Side-chain preferences of a nanobody modelled against a bacterial tetrapyrrole methylase domain-containing protein

The target is a bacterial tetrapyrrole methylase domain-containing protein, or possibly one domain of it, with the sequence: MASGFNGQSFAFNGYLPVKNDERAKKLRQLESRAWNEDQTQLFIEAPYRNAKMLETIIRVCKKNTMLCIACGITCQDEFIQTQTVEAWKNFDAERIQKIPAIFLLFKQQ

The starting binder is a nanobody (VHH) of 115 residues: QLQLVESGGGLVQAGGSMRLSCAASRNINLYEMGWHRQAPGKQRELVAKILLQFTEYADSVKGRFTISRDNTKNTVYLQMNSLKVEDTAVYYCAAFNFLRLKSYWGQGTQVTVSS

Computed backbone of the complex, before any changes:
């Protein structure tokens, strides 16, 4: 079922499950929707959980799926980066671990 | 508390152009920013929204309207081209903070398109 925003729409999914296997399953579902429905899947994560979320995404998502992570480091400083899941393997997650973050998962453009 | 103030509305002839501005009282880079409109007797509807590099438009405005932002000025714009009488409405700026789950709205600016 197509909406007026179908080609550029995005969906907010809140927080994902805490348990590892449930989180992995949910991420696969969101990735499938991102590719099949061309809809960006947005979710959020709490401080001290970002590294594990990124690790799970890298493990379960396709190499060429796009991932944007956005968060405020300080009131004057922000982290915003968009790249393939594969490219995130080179990222040191400690930089963003102590702050809440927004994750956006979407198909290769 | 985020404050949003719209400007740029007014009267314009069909086929014309107009740009709306929304000034925010603080940094909006991590907010979903959007424009909604409400015509007389209609429900408020989303026109366009922008989050980071992502934009989304109502079908009725695709190709005619462009949302953009200037983070150095904490300002969001709606460029409206090829205006039609049915674009007549009060236009509202909105912001959503996904991390706090909180919405903010401006007071609106009237756009009237005459033939």
């Amino acid at each position: 079922m197509a909406s007026g925003f179908n080609g550029q729409s995005f969906a907010f999914n809140g927080y994902l499950p805490v348990k590892n296997d449930e989180r992995a399953k949910k991420l696969r579902q969101l990735e499938s929707r991102a590719w099949n429905e061309d809809q960006t899947q947005l979710f959020i994560e709490a401080p001290y959980r970002n590294a594990k979320m990124l690790e799970t995404i890298i493990r379960v998502c396709k190499k060429n799926t796009m991932l944007c992570i956005a968060c405020g480091i300080t009131c004057q400083d922000e982290f915003i980066q968009t790249q393939t899941v594969e490219a995130w393997k080179n990222f040191d997650a400690e930089r963003i671990q102590k702050i809440p973050a927004i994750f956006l998962l979407f198909k290769q453009q | 508390q985020l404050q949003l103030v719209e400007s740029g509305g007014g009267l314009v002839q069909a086929g014309g152009s107009m740009r709306l501005s929304c000034a925010a009282s603080r940094n909006i880079n991590l907010y979903e920013m959007g424009w909604h409109r409400q015509a007389p007797g209609k429900q408020r509807e989303l026109v366009a929204k922008i989050l980071l590099q992502f934009t989304e438009y109502a079908d009725s405005v695709k190709g005619r309207f462009t949302i953009s932002r200037d983070n150095t000025k904490n300002t969001v714009y709606l460029q409206m081209n090829s205006l039609k009488v049915e674009d007549t409405a009060v236009y509202y700026c909105a912001a959503f903070n996904f991390l706090r789950l909180k919405s903010y709205w401006g007071q609106g600016t009237q756009v009237t398109v005459s033939s």

Both chains are numbered sequentially, without an antibody numbering scheme. All structures and binding outcomes described here come from computation, and none has been measured.

The site is a largely hydrophobic surface formed mostly by the target's strands. In the starting model, the binder's CDR1 reaches target F10, C71, E78 and I80, its CDR2 covers a region including F10, T40, A70, L104 and F106, and its CDR3 lies against F12, L42, I44, P100 and I102. Each mutant is made from, and compared with, the best design so far, called the template.

1. T55L replaces a CDR2 threonine that only grazes target Q8. This edit in the binder is expected to leave affinity for the target essentially intact, and the starting design remains the template. The leucine merely brushes target S9, so its extra hydrophobic surface probably finds little to cover.

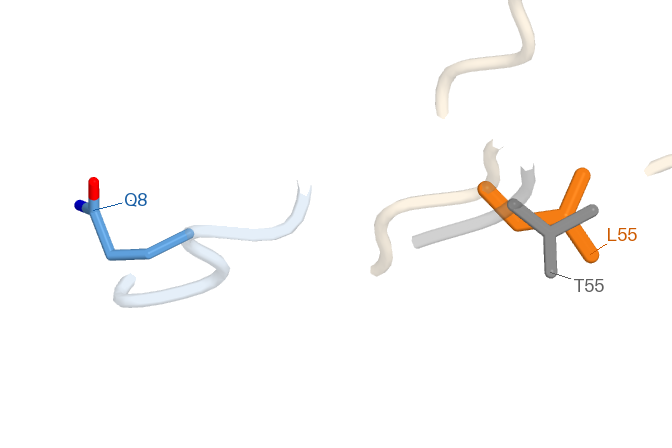
Binder edit T55L beside target Q8, with the old side chain gray, the new one orange and the target blue. In every panel, a dashed line is a polar contact in that particular model; the description keeps to bonds found in a majority of the models.

2. N29D puts a charge on a CDR1 residue that rests against target E78 and hydrogen-bonds to it. In the model, the edit weakens binding to the target, and it is set aside. D29 has no stable contact, the pose shifts, and binder E56 loses its hydrogen bond to the backbone of target F10. A likely cause is that aspartate lacks the amide's hydrogen-bond donor and repels the glutamate.

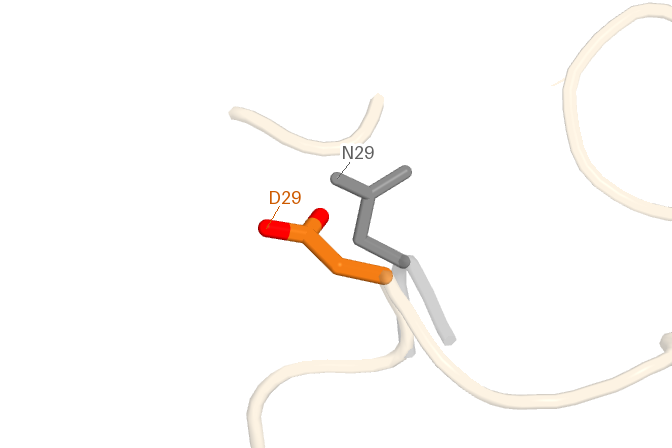
Binder edit N29D, with the old binder laid onto the new pose and no target residue near enough to draw.

3. A58I enlarges a CDR2 alanine that touches F5, in a loop of the target. It is expected to leave binding much as it is, so the template stands. The isoleucine makes no lasting contact with the target, which suggests that the alanine's contact with F5 contributes little.

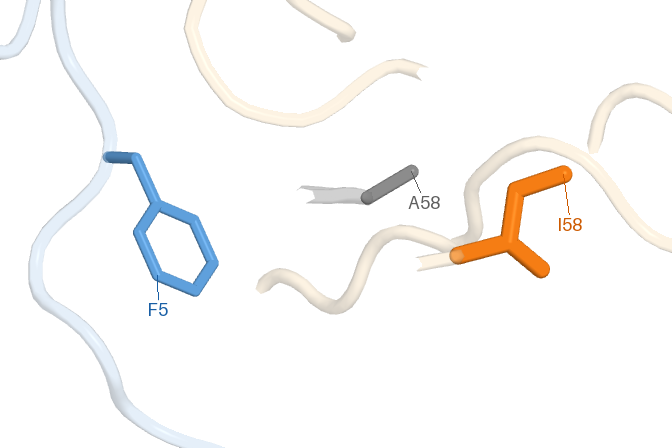
Binder edit A58I, shown with target F5.

4. L101I moves the branch point of a CDR3 side chain lying against target F12. Predicted affinity for the target stays about the same, and the edit is not retained. Isoleucine still meets F12, as seems reasonable for an isomer of leucine. The hydrogen bond from binder E56 to the target F10 backbone disappears, here without evident cost.

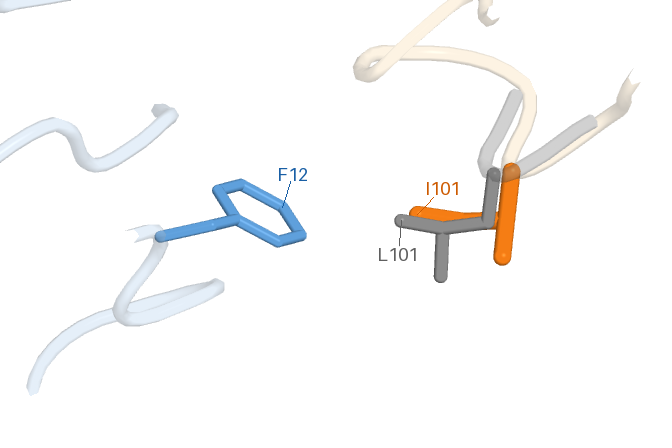
Binder edit L101I, shown with target F12.

5. L99F introduces an aromatic ring in CDR3, where leucine contacts target I44, P100 and I102. The edit strengthens predicted binding to the target, and this mutant becomes the template. F99 keeps those partners and adds target A101, although binder L30 loses touch with target I80. The broader side chain probably fills this nonpolar patch more completely.

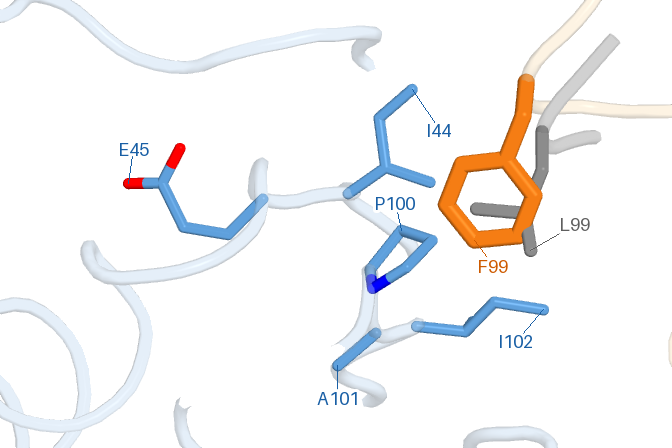
Binder edit L99F among target I44, E45, P100, A101 and I102.

6. F99H exchanges the new phenylalanine, set against target I44, P100, A101 and I102, for a smaller, polar ring. It is expected to weaken binding, and F99 stays. Histidine hydrogen-bonds to the backbone of target E45 and A101 but no longer reaches I102. These bonds apparently fail to repay the lost hydrophobic contact and the cost of taking a polar ring out of water.

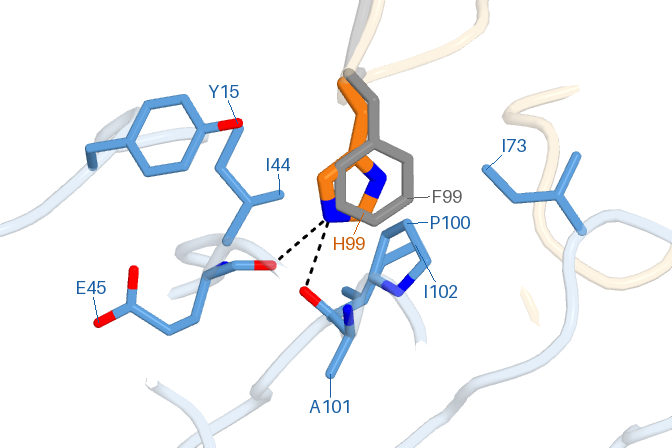
Binder edit F99H, with target residues including I44, E45, P100, A101 and I102.

7. F98L removes the neighbouring CDR3 ring, which contacts target F12, L42 and I102 in the template. The edit is expected to raise affinity for the target and is carried forward, giving L99F+F98L. In this model L98 touches F12 and I102, while binder L30 gains contact with target I102 and binder E56 with target F10. A smaller hydrophobic residue may let the other loops settle closer to the surface.

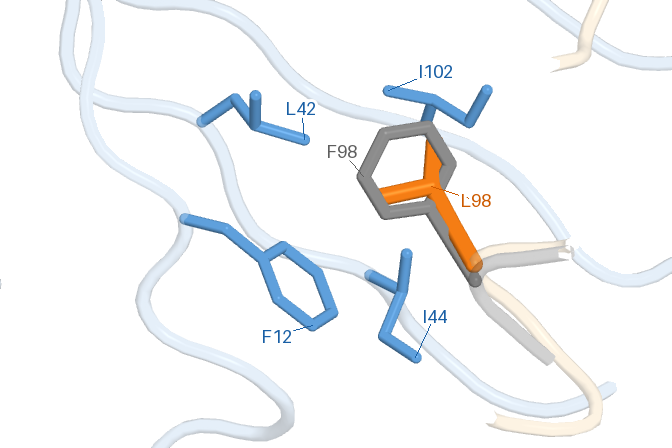
Binder edit F98L among target F12, L42, I44 and I102.

8. L51Y alters a CDR2 leucine that sits against target F10 and L42. The edit greatly weakens modelled binding to the target and is discarded. The mutant cannot be placed reliably on the target, so its contacts are unknown. One plausible explanation is that tyrosine is too bulky for the space and brings a hydroxyl into nonpolar surroundings.

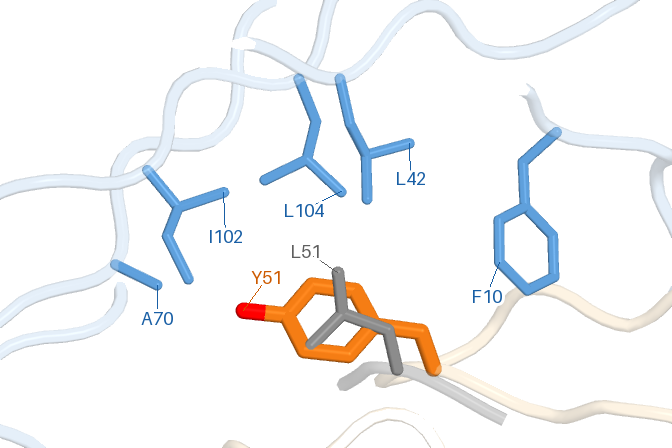
Binder edit L51Y, shown with target F10, L42, A70, I102 and L104.

9. F54L shortens a CDR2 residue whose ring spans target F10, T40, L104 and F106. It is expected to weaken binding, and the template keeps F54. Leucine touches target Q8, F10 and T40 but misses L104 and F106. Other binder residues adjust: L52 trades target I80 for L104, L98 trades target I102 for I44, and E32 leaves target F10. The reach of an aromatic ring seems necessary to cover this wide patch.

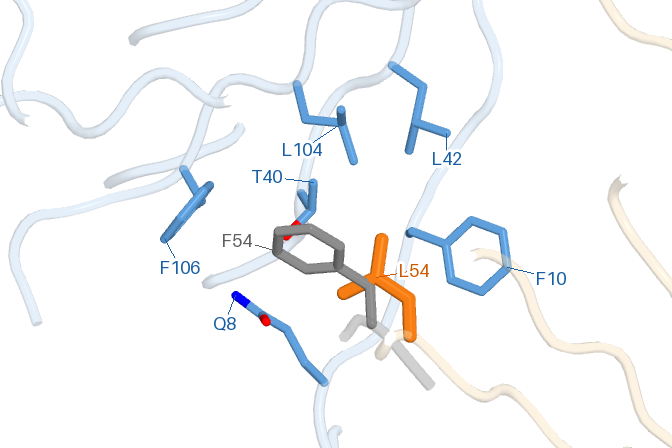
Binder edit F54L among target Q8, F10, T40, L42, L104 and F106.

10. N29Y places a large aromatic residue where the CDR1 asparagine hydrogen-bonds to target E78. It is expected to lower affinity for the target sharply, so N29 remains. Tyrosine still leans on E78, but its hydrogen bond goes to the backbone of target F79. Together with N29D, this suggests that a compact, neutral donor suits E78, although the contacts alone do not explain so large a loss.

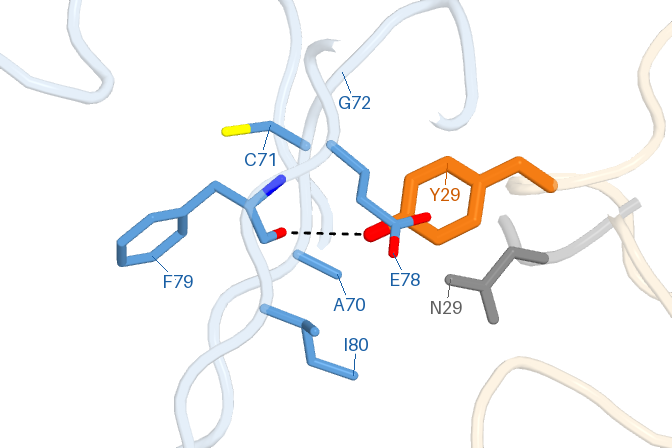
Binder edit N29Y, shown with target A70, C71, G72, E78, F79 and I80.

11. F99M substitutes a flexible chain for the CDR3 ring that covers target I44, P100, A101 and I102. The edit weakens computed binding to the target and is not adopted. Methionine retains only I44 and P100, and binder L30 also loses target I102. Since leucine and histidine likewise fare worse than phenylalanine, the patch appears to prefer a side chain that is both broad and nonpolar.

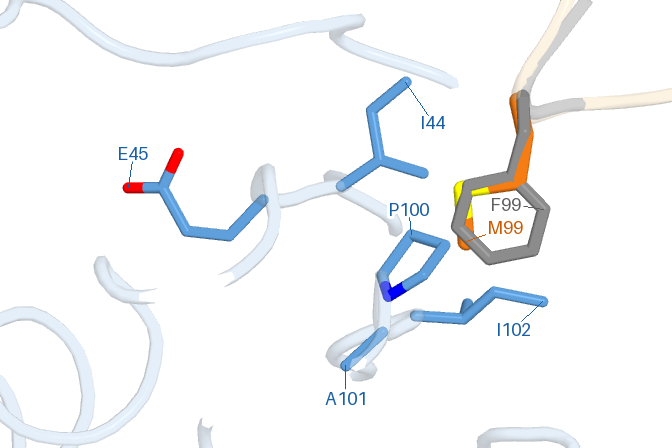
Binder edit F99M among target I44, E45, P100, A101 and I102.

12. L101Q turns the CDR3 leucine beside target F12 into a polar residue. It is expected to improve binding, and the template becomes L99F+F98L+L101Q. Glutamine lies against F12 just as leucine and isoleucine do, so the contacts do not account for the gain. Possibly the position is partly exposed, letting the amide face water while the methylene groups meet the ring.

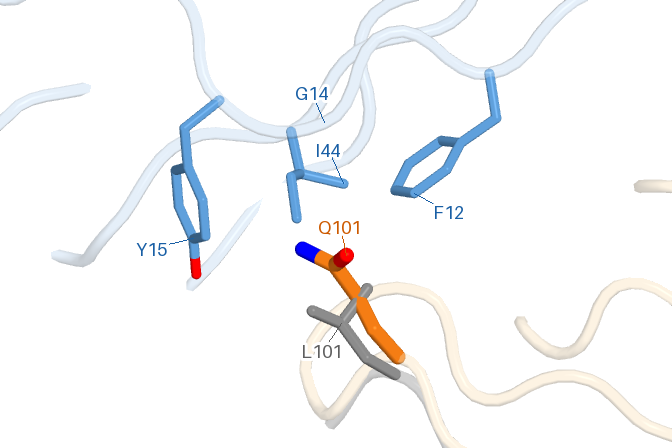
Binder edit L101Q, shown with target F12, G14, Y15 and I44.

13. E32Q neutralises a CDR1 glutamate in contact with target F10. The edit is expected to leave affinity for the target roughly intact, and the template is unchanged. Glutamine makes the same contact, suggesting that the negative charge matters little here.

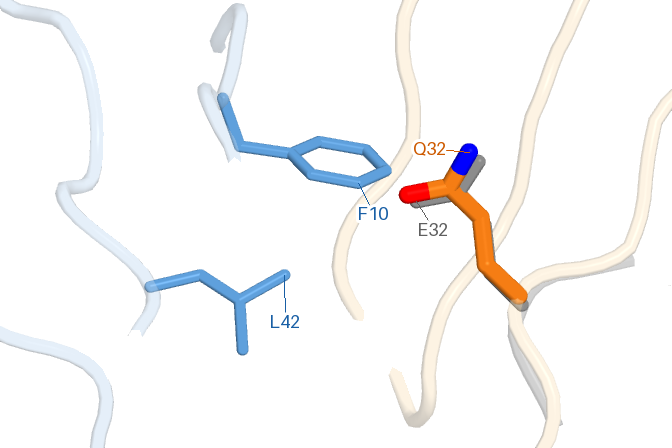
Binder edit E32Q, shown with target F10 and L42.

14. L52N puts a short amide in place of the CDR2 leucine that rests on target A70 and I80. In the prediction, it severely weakens binding to the target, and L52 is kept. No dependable pose emerges from which to read new contacts. Asparagine resembles leucine in outline, so its polarity is the likelier difficulty on this hydrophobic surface.

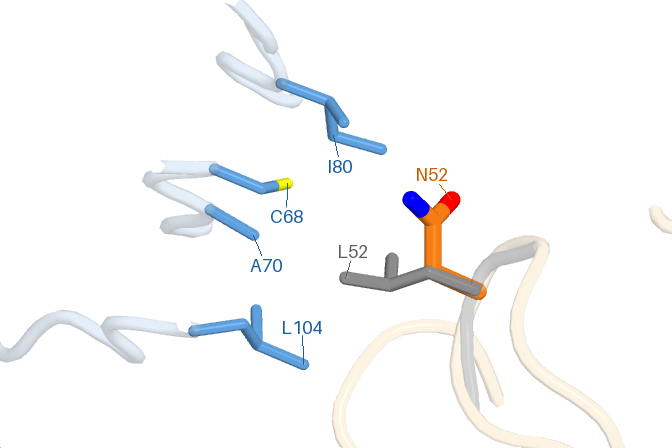
Binder edit L52N, laid onto the earlier design's pose, with target C68, A70, I80 and L104.

15. L52Q replaces the same leucine, against target A70 and I80, with a longer amide. It is expected to weaken binding greatly and is also dropped. Glutamine holds A70 but not I80, and although binder L30 gains contact with A70, binder K49 loses a hydrogen bond that it makes to the target F10 backbone in the template. Poor results with amides of both lengths point to a need for nonpolar character.

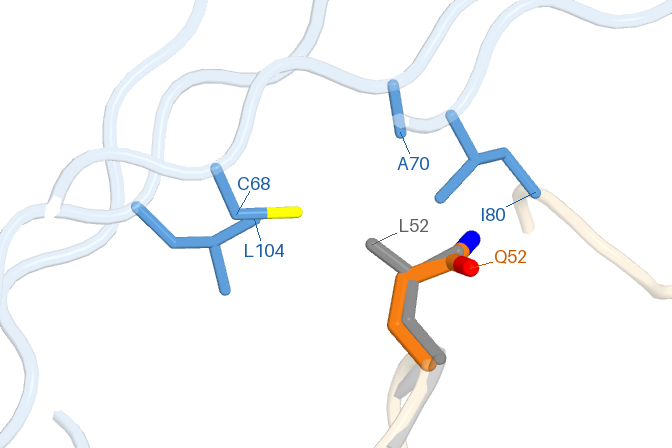
Binder edit L52Q among target C68, A70, I80 and L104.

16. L52I changes only the branching of the leucine that contacts target A70 and I80. Affinity for the target is expected to remain about the same, and the template retains leucine. Isoleucine touches I80 but not A70. The position thus seems to tolerate a modest change of shape if the side chain stays hydrophobic.

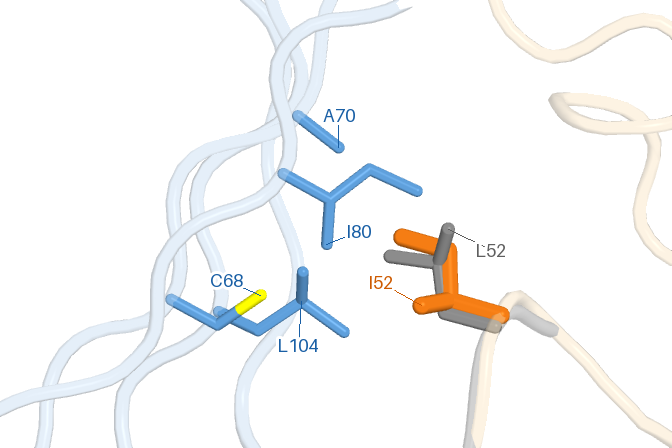
Binder edit L52I among target C68, A70, I80 and L104.

17. F54W enlarges the CDR2 ring, which in the current template contacts target F10, T40, C68, L104 and F106. The edit leaves predicted binding to the target essentially unchanged and is not carried forward. Tryptophan keeps these partners, reaches target Q8 and hydrogen-bonds to Q8 and T40. Losses elsewhere may cancel the gains, since binder K49 gives up its bond to the target F10 backbone and binder L52 parts from target I80.

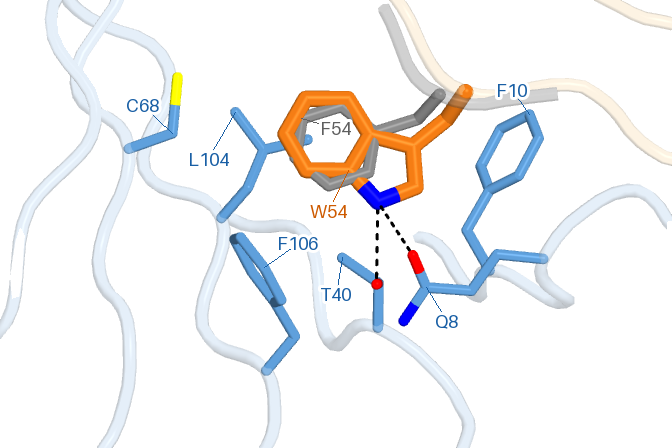
Binder edit F54W among target Q8, F10, T40, C68, L104 and F106.

The best design of the series is F98L+F99-bearing CDR3 with glutamine at position 101, that is, F98L+L99F+L101Q relative to the start. Its interface is modelled with confidence, and it is predicted to bind far better than the starting design. Its sequence is: QLQLVESGGGLVQAGGSMRLSCAASRNINLYEMGWHRQAPGKQRELVAKILLQFTEYADSVKGRFTISRDNTKNTVYLQMNSLKVEDTAVYYCAAFNLFRQKSYWGQGTQVTVSS

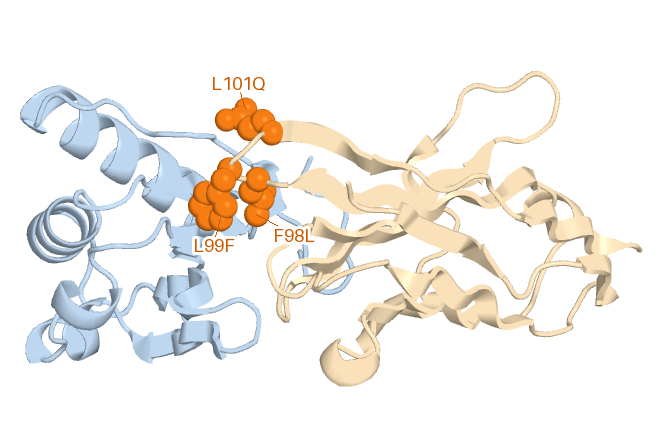
The final complex, with the target pale blue, the binder pale orange and the side chains that differ from the start as orange spheres.

Taken together, the predictions favor a binder that covers the target's hydrophobic strands with nonpolar CDR2 and CDR3 side chains, each sized to its own patch. In CDR2, they favor leucine at 51 against target F10 and L42, leucine or isoleucine at 52 against target I80, and phenylalanine or tryptophan at 54 to reach target L104 and F106. In CDR3, they favor phenylalanine at 99 against target I44 and P100 to I102, but the smaller leucine at 98. Polar residues are preferred at binder position 29, where asparagine hydrogen-bonds to target E78, and at 101, where glutamine lies beside target F12. Binder positions 32, 55 and 58 appear indifferent to the single edit tried at each.

The largest predicted penalties come from tyrosine at binder position 29 or 51 and from an amide at 52. Aspartate at 29, leucine at 54, and histidine or methionine at 99 are also disfavored. Extra hydrogen bonds at 54 or 99 do not in themselves improve predicted binding, which seems to depend more on a close hydrophobic fit that leaves neighbouring contacts in place.